The binder covers a patchwork surface on its target, a putative lipoprotein from Microbispora: a helix with small residues on its exposed face, a leucine-bearing stretch beside it, and a proline-rich loop. The binder is a nanobody. Every structure and outcome here is a computer prediction, with nothing measured.

Target: MTNTTRARLSGAGLLAAALLLAGCTGGGRADPAHRSPVPLPSPTSSKQDISEANLAYLWPLTVDHGTIECLPSDNAVFVAPDGTTYALNDRAEKAGHPPITPIRAKGSGGGYISLGALLSTTLNLCGKG

Starting nanobody: QVKLEESGGGLVQAGGSLRLSCAASGSISSINLMGWFRQAPGKEREFVADIFLGNGSTYYADSVKGRFTIYRDNYKNTVYLQMNSLKPEDTAVYYCNAFDLSKFKLYWGQGTQVTVSS

A model of the two together, with the target as the first chain:
Amino acid sequence: MTNTTRARLSGAGLLAAALLLAGCTGGGRADPAHRSPVPLPSPTSSKQDISEANLAYLWPLTVDHGTIECLPSDNAVFVAPDGTTYALNDRAEKAGHPPITPIRAKGSGGGYISLGALLSTTLNLCGKG
Amino acid sequence: QVKLEESGGGLVQAGGSLRLSCAASGSISSINLMGWFRQAPGKEREFVADIFLGNGSTYYADSVKGRFTIYRDNYKNTVYLQMNSLKPEDTAVYYCNAFDLSKFKLYWGQGTQVTVSS
Repeated sequence: MTNTTRARLSGAGLLAAALLLAGCTGGGRADPAHRSPVPLPSPTSSKQDISEANLAYLWPLTVDHGTIECLPSDNAVFVAPDGTTYALNDRAEKAGHPPITPIRAKGSGGGYISLGALLSTTLNLCGKG
Repeated sequence: QVKLEESGGGLVQAGGSLRLSCAASGSISSINLMGWFRQAPGKEREFVADIFLGNGSTYYADSVKGRFTIYRDNYKNTVYLQMNSLKPEDTAVYYCNAFDLSKFKLYWGQGTQVTVSS
């Protein structure tokens, strides 16, 4: 094999090309930062439809859509596709809505995904009714 | 634009402690939720903790409850994660995130490595 130049070209080309390819592969496929929320319209009432696409990585439920509502006294609730109205906060639980635990999603580490973004979005409705 | 800058990661022995910081800068007036996710090699990014910037309410993954505490500095737009009683399974890249409720945008930091040796 008289390809000493080919081996050096392969090394130099591999160095530059491999680094670029490795960087692209590592960043793009396992990168949750590229999964962006789809914007919700600005709320115009105390009630709004919402889906998994709107919260992306922050979506905390096993169902993929439903309706969020801020009821009087800042009771935050989620109406699931089956029609069940779940409590999103302690006020709503005290008002008699069932806990949302049965439809909470778990992350890959086994713990429940935070309700934080869903609750925050729901409480933003409270001034709009 | 919002920029998130994490710091405080490093190598620590099991049972030890670290404090992570996440400083937010830029157009941050409508950021209402900040938190931490982590990603171990070959695993999906998982929730760790978050805090509502309005009322200070906090949420924790079950795996970190009682060991980790999230809190904020009202004047520095900085959120901290105090990690105590660290275990080898806490080894991961920790990512700060921020949610802009008015724009419906999720921002991520670059990540800071936490390595817990046994």

Numbering runs sequentially along each chain, not by an antibody scheme. Swaps are always in the nanobody, and the residues they touch are the target's. Each design is built from and compared with the working design, the best so far.

## Design 1: positions 32, 104 and 105

Histidine goes in place of Asn32, which hydrogen-bonds to the target's Ser120, and arginine in place of Lys105, which grazes Pro37. Threonine replaces Phe104, which rests against Pro39, Leu40, Asn54, Leu55 and Thr121.

Computed binding goes down, and the model cannot place the binder reliably. Threonine probably leaves much of the ring's space empty.

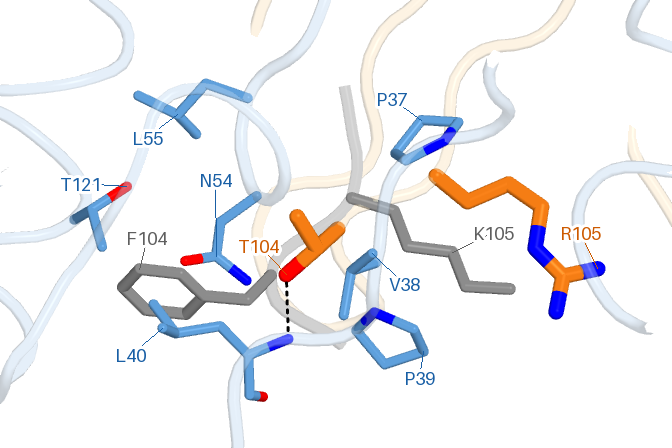
Thr104 and Arg105 near the target's Pro37, Leu40 and Leu55, with old side chains gray, new ones orange and target residues blue. Throughout, dashed lines are the polar contacts of just the one model drawn; the text goes by what most predictions agree on, which may be fewer bonds.

## Design 2: positions 50, 97 and 101

Lysine replaces Asp50, hydrogen-bonded to the target's Ser114. Aspartate replaces Asn97, which brushes Leu58, and tyrosine replaces Leu101, which lies against Thr121 and Asn124.

The modelled interaction gets weaker, with no dependable pose. One suspect is Lys50, which cannot accept a hydrogen bond as aspartate does.

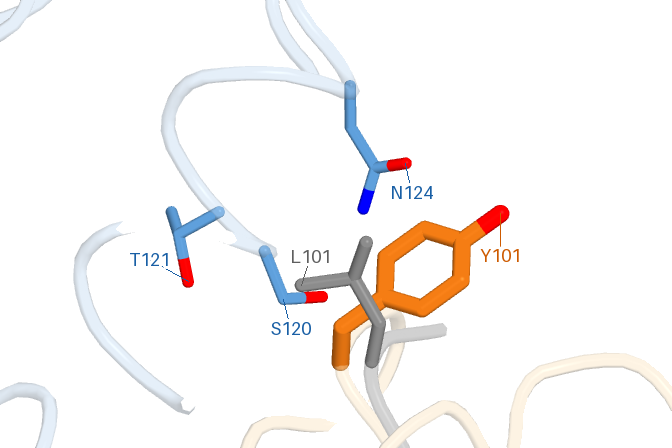
Tyrosine in place of Leu101, beside the target's Ser120, Thr121 and Asn124.

## Design 3: positions 52, 57 and 104

Leucine goes in place of Phe52, which covers the target's Gly116, Leu119 and Ser120. Threonine replaces Ser57, which has no lasting contact, and tryptophan replaces Phe104 in its niche by Leu40 and Leu55.

Computed binding goes up sharply, and this becomes the working design. Trp104 keeps the old contacts, adds Pro37 and hydrogen-bonds to the backbone of Val38 and Asn54. Leu52 keeps its partners, and the binder's Tyr59 gains Gly116. Tryptophan's larger ring and NH donor are the likeliest explanation, though no design isolates that swap.

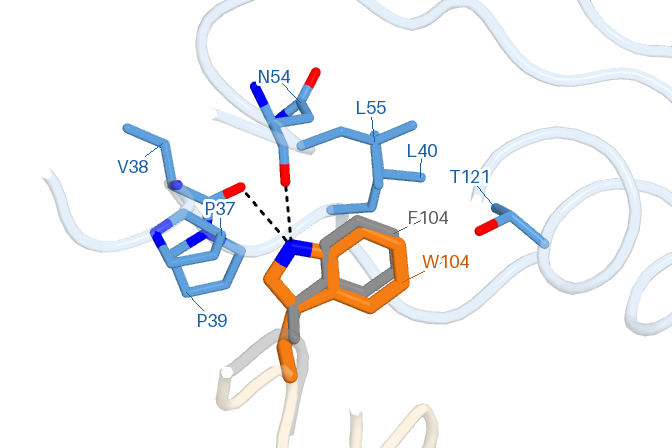
Tryptophan in place of Phe104, among the target's Pro37, Val38, Leu40 and Asn54.

## Design 4: positions 33, 59 and 101

Isoleucine replaces both Leu33, on the target's Gly116 and Ala117, and Leu101, on Asn124. Asparagine replaces Tyr59, which spans Ser114, Leu115 and Gly116.

This one comes out far behind in the prediction. Ile101 adds Ser120, but Ile33 loses Ala117, and Asn59 holds only Ser114. Its new hydrogen bond there apparently cannot make up for the lost coverage.

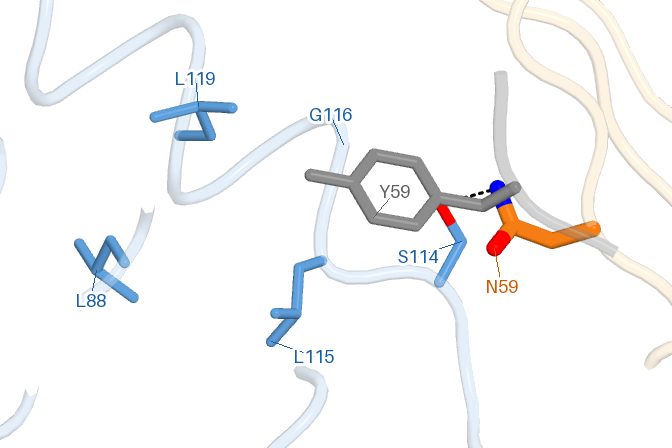
Asparagine in place of Tyr59, near the target's Ser114, Leu115 and Gly116.

## Design 5: positions 28, 32 and 55

Threonine replaces both Ile28, which has no regular partner, and Asn55, which skims the target's Leu123. Glycine goes in place of Asn32, the hydrogen-bond partner of Ser120.

The modelled interaction gets stronger, and the working design takes all three swaps. Gly32 only grazes Ser120, the threonines add nothing new, and the binder's Glu46 and Phe99 let go of Gly109 and Leu58, respectively. The contacts do not explain the gain.

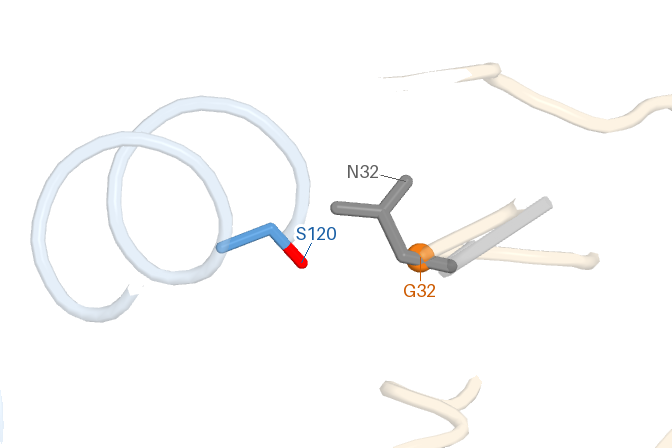
Glycine in place of Asn32, next to the target's Ser120.

## Design 6: positions 32, 97 and 106

Tyrosine replaces Gly32, close to the target's Ser120, and glycine replaces Asn97, at the edge of Leu58. Asparagine replaces Leu106, which leans on Pro37 and Leu58.

Computed binding goes down steeply, leaving the pose uncertain. Tyrosine may crowd the helix, and a polar amide seems a poor match for proline and leucine.

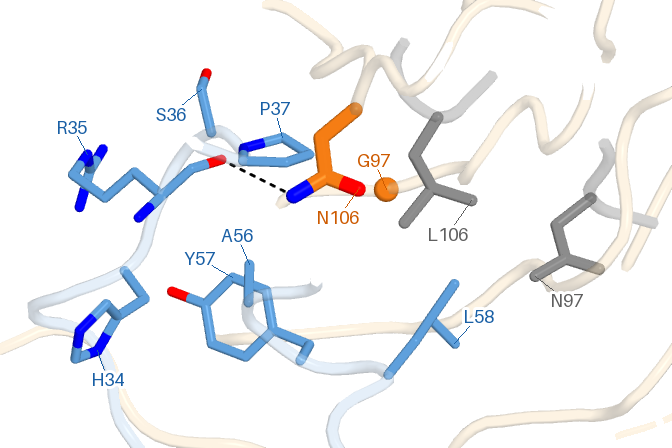
Asn106 and Gly97 near the target's Pro37, Tyr57 and Leu58.

## Design 7: positions 55, 99 and 106

Asparagine returns in place of Thr55, near the target's Leu123. Isoleucine replaces both Phe99, on Pro37 and Leu55, and Leu106, on Pro37 and Leu58.

The result is a much weaker modelled interaction. Positions 55 and 106 keep their partners, but Ile99 meets Leu58 and Ala117 instead, and the binder's Trp104 loses Pro37. The ring at 99 may help organize this corner.

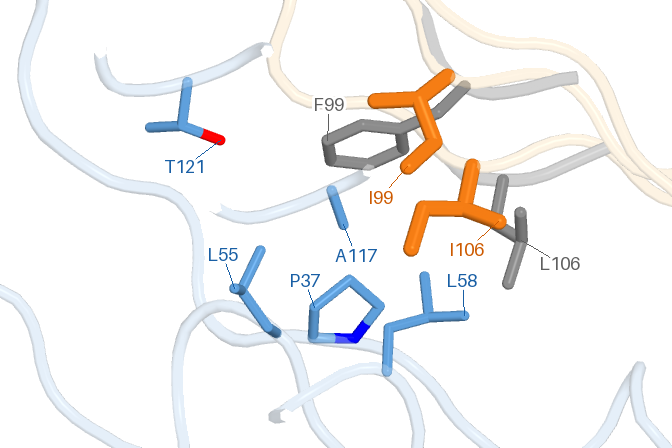
Ile99 and Ile106 among the target's Pro37, Leu55, Leu58 and Ala117.

## Design 8: positions 50, 99 and 104

Glutamine replaces Asp50, bonded to the target's Ser114, and isoleucine replaces Phe99, beside Pro37 and Leu55. Leucine goes in place of Trp104, which bonds to Val38 and Asn54.

The design falls far behind in the prediction and finds no trustworthy pose. Removing both rings probably hollows out the patch around Leu55.

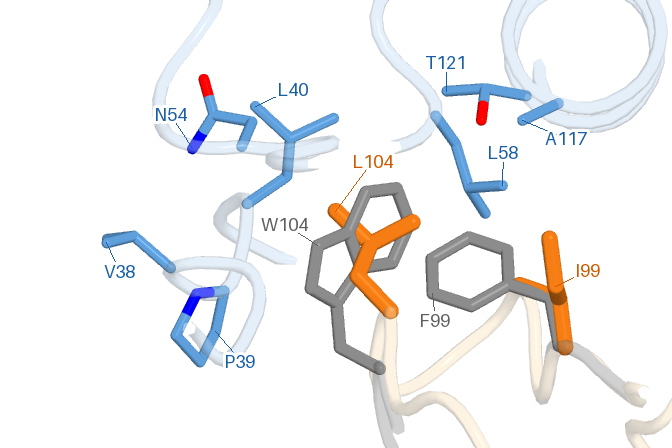
Leu104 and Ile99, laid onto the earlier pose, near the target's Leu40, Asn54 and Leu58.

## Design 9: positions 32, 33 and 59

Phenylalanine replaces both Gly32, near the target's Ser120, and Leu33, against Gly116 and Ala117. Serine replaces Tyr59, now lying over Leu115, Gly116 and Leu119.

Computed binding drops a long way, and the binder's placement is unclear. Adjacent rings may be too bulky here, while serine likely leaves the helix uncovered.

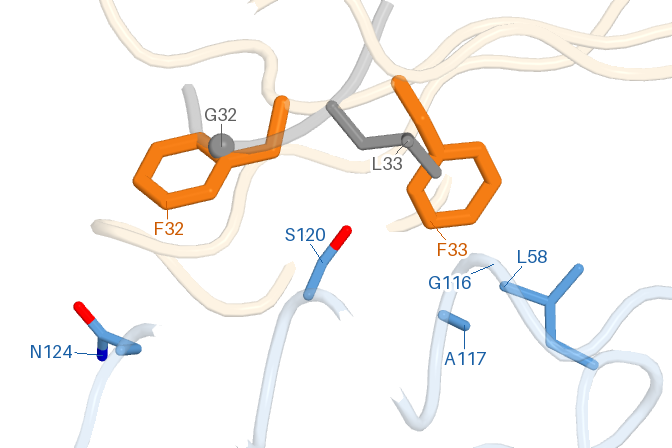
Phe32 and Phe33 facing the target's Gly116, Ala117 and Ser120.

## Design 10: positions 50, 101 and 104

Tyrosine replaces Asp50 at the target's Ser114, histidine replaces Leu101 at Ser120 and Asn124, and valine replaces Trp104 between the proline-rich loop and Leu55.

No reliable pose emerges, and the modelled interaction is far weaker. Valine offers neither tryptophan's breadth nor its side-chain donor, a plausible cause.

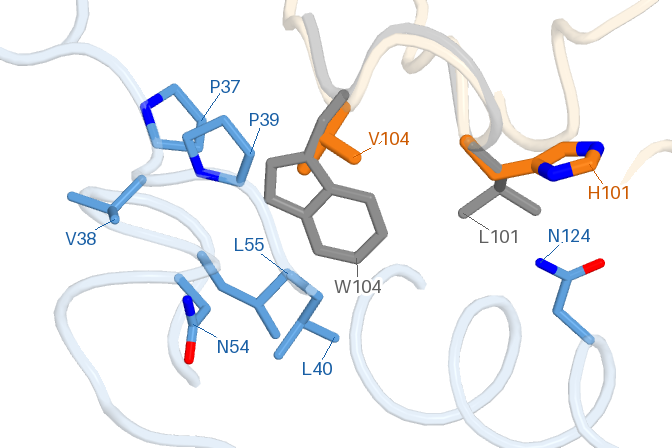
Val104 and His101, laid onto the earlier pose, with the target's Pro39, Leu55 and Asn124.

## Design 11: positions 33, 52 and 99

Isoleucine replaces Leu33, on the target's Gly116 and Ala117. Phenylalanine returns in place of Leu52, on Gly116, Leu119 and Ser120, and tyrosine replaces Phe99, on Pro37 and Leu55.

Conservative as these swaps are, computed binding goes down heavily and the pose becomes doubtful. Phe52 fitted the starting design, so suspicion leans toward isoleucine's branching or tyrosine's hydroxyl.

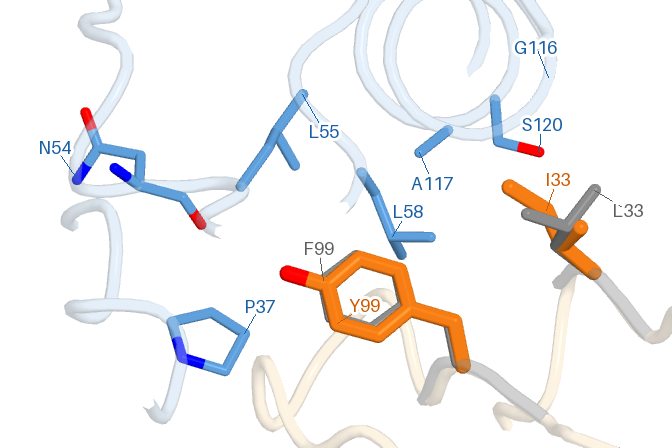
Tyr99 and Ile33, laid onto the earlier pose, near the target's Leu55, Gly116 and Ala117.

## Design 12: positions 33, 50 and 104

Tyrosine replaces Leu33, against the target's Gly116 and Ala117, and leucine replaces Asp50, bonded to Ser114. Phenylalanine returns in place of Trp104, bonded to Val38 and Asn54.

The prediction puts this far behind, without a convincing pose. Neither Leu50 nor Phe104 can form side-chain hydrogen bonds, and Tyr33 may be oversized.

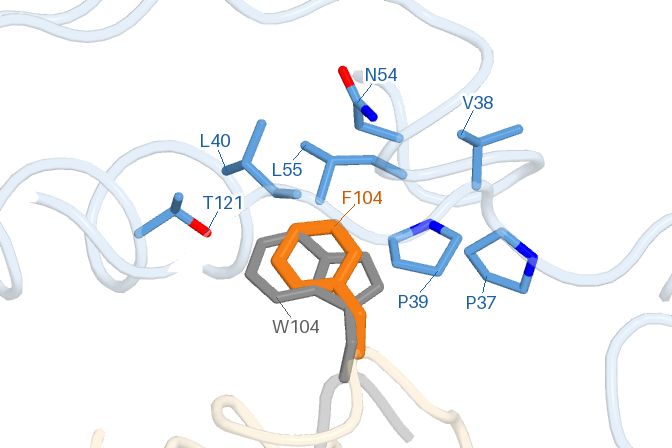
Phenylalanine in place of Trp104, among the target's Val38, Leu40 and Asn54.

## Design 13: positions 50, 99 and 106

Leucine replaces Asp50 at the target's Ser114, alanine replaces Phe99 at Pro37 and Leu55, and phenylalanine replaces Leu106 at Pro37 and Leu58.

The modelled interaction gets much weaker. The binder shifts: Phe106 adds Tyr57, but Ala99 holds nothing steadily, and Leu50 trades the hydrogen bond for contact with Gly116. The binder's Leu33, Leu52 and Tyr59 each lose a helix contact, which likely outweighs the additions.

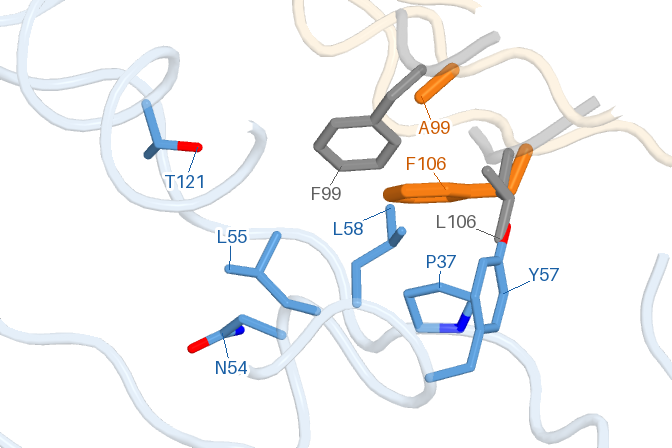
Phe106 and Ala99 near the target's Pro37, Leu55, Tyr57 and Leu58.

## Design 14: positions 50, 52 and 101

Glutamate replaces Asp50, bonded to the target's Ser114. Tyrosine replaces Leu52, over Gly116, Leu119 and Ser120, and asparagine replaces Leu101, by Ser120 and Asn124.

Computed binding goes far down, with no settled placement. All three swaps face the same helix, where extra length or polarity may spoil a close fit.

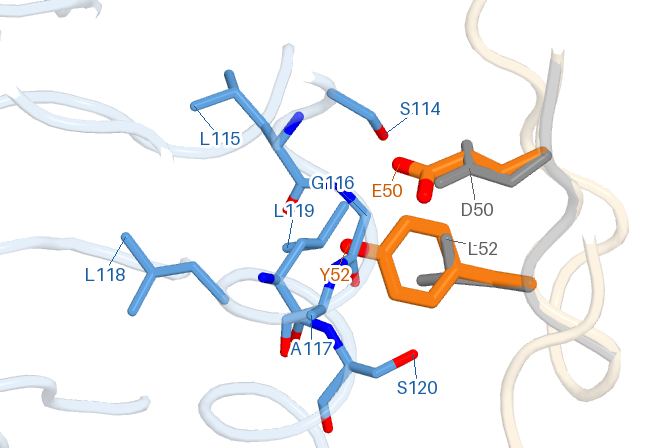
Tyr52 and Glu50, laid onto the earlier pose, along the target's Ser114, Gly116 and Leu119.

## Design 15: positions 50, 57 and 106

Glutamine replaces Asp50 at the target's Ser114, and methionine replaces Thr57, which just reaches Leu119. Tyrosine goes in place of Leu106, against Pro37 and Leu58.

This design lands far behind in the prediction. Gln50 keeps the hydrogen bond, Met57 settles against Leu119, and Tyr106 adds Tyr57 and Leu55, bonding to the latter's backbone. But the pose moves, with the binder's Phe99 losing Pro37 and Trp104 losing Leu55. The new ring may be displacing its neighbors.

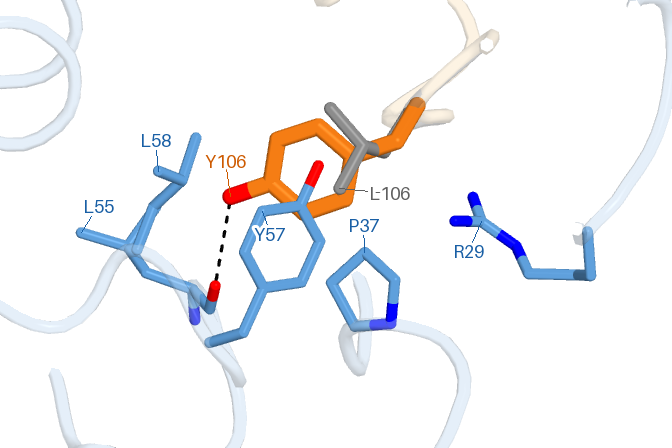
Tyrosine in place of Leu106, beside the target's Pro37, Leu55, Tyr57 and Leu58.

## Design 16: positions 50, 59 and 101

Glutamate replaces Asp50 at the target's Ser114. Phenylalanine replaces both Tyr59, over Leu115, Gly116 and Leu119, and Leu101, by Ser120 and Asn124.

The modelled interaction gets weaker. Glu50 bonds to Ser114 and the Gly116 backbone, but Phe59 retains only Gly116, and Phe101 only Ser120. The framework gains contacts, while the binder's Phe99 and Trp104 both lose Leu55. Hydrophobic fit seems to matter more than added hydrogen bonds.

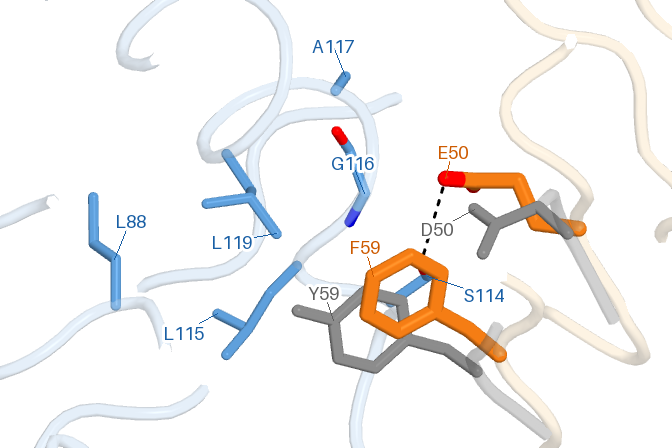
Phe59 and Glu50 near the target's Ser114, Leu115, Gly116 and Leu119.

## Design 17: positions 31, 54 and 106

Valine replaces Ile31 and lysine replaces Gly54, neither of which touches the target consistently. Valine also goes in place of Leu106, against the target's Pro37 and Leu58.

Computed binding goes up, and all three swaps are kept. Val31 and Lys54 have no steady partners, and Val106 only brushes Pro37, Tyr57 and Leu58. The pose shifts, with the binder's Phe99 exchanging Pro37 for Ala117. A smaller residue may let the binder settle, though the contacts give no clear explanation.

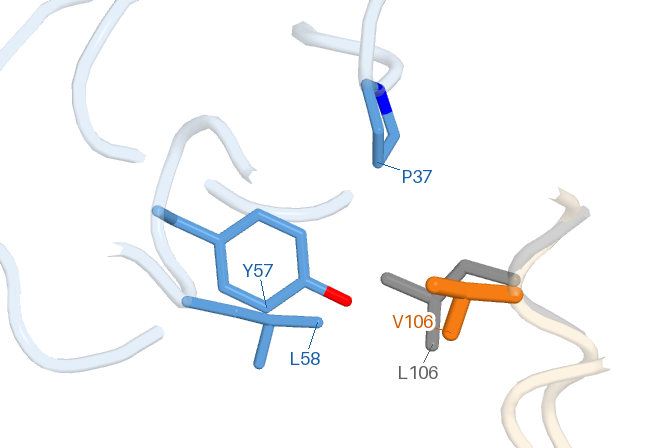
Valine in place of Leu106, near the target's Pro37, Tyr57 and Leu58.

## The resulting nanobody

Design 17 is the best overall, far ahead of the start in predicted binding and with a confidently modelled interface. It carries the swaps from designs 3, 5 and 17.

Final nanobody: QVKLEESGGGLVQAGGSLRLSCAASGSTSSVGLMGWFRQAPGKEREFVADILLKTGTTYYADSVKGRFTIYRDNYKNTVYLQMNSLKPEDTAVYYCNAFDLSKWKVYWGQGTQVTVSS

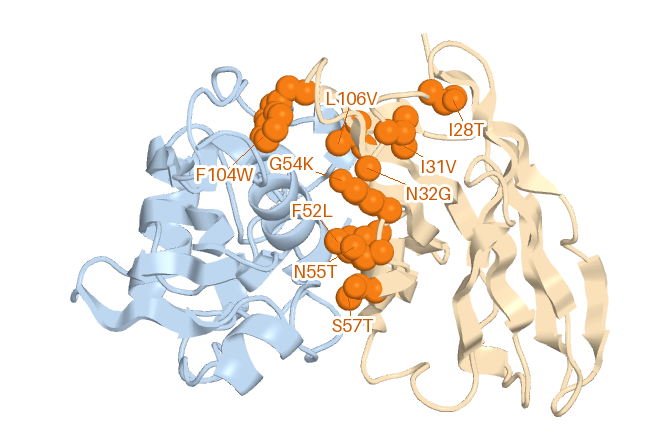
The final complex, with the target pale blue, the binder pale orange and side chains that differ from the start as orange spheres.

## What this target wants

Because swaps came in groups, these preferences are inferences. The predictions favor tryptophan at binder position 104, filling the niche between the target's proline-rich loop and Leu55 and bonding to the backbone of Val38 and Asn54. Beside it, they favor Phe99 against the target's Leu55 and Ala117.

Along the target's helix, they favor leucines at binder positions 33, 52 and 101, Tyr59 for broad coverage, and the short Asp50 bonded to the target's Ser114. The framework's Phe37 and Trp108 rest on the target's Tyr57, and Phe47 on Ser114.

At binder positions 32 and 106, the predictions favor small residues, glycine and valine respectively. They argue against rings at 32, 33, 101 or 106, against shrinking 59, 99 or 104, and against replacing Asp50. Extra contacts appear to be a poor trade when they cost the binder its hold on the target's Leu55 or the helix around Gly116.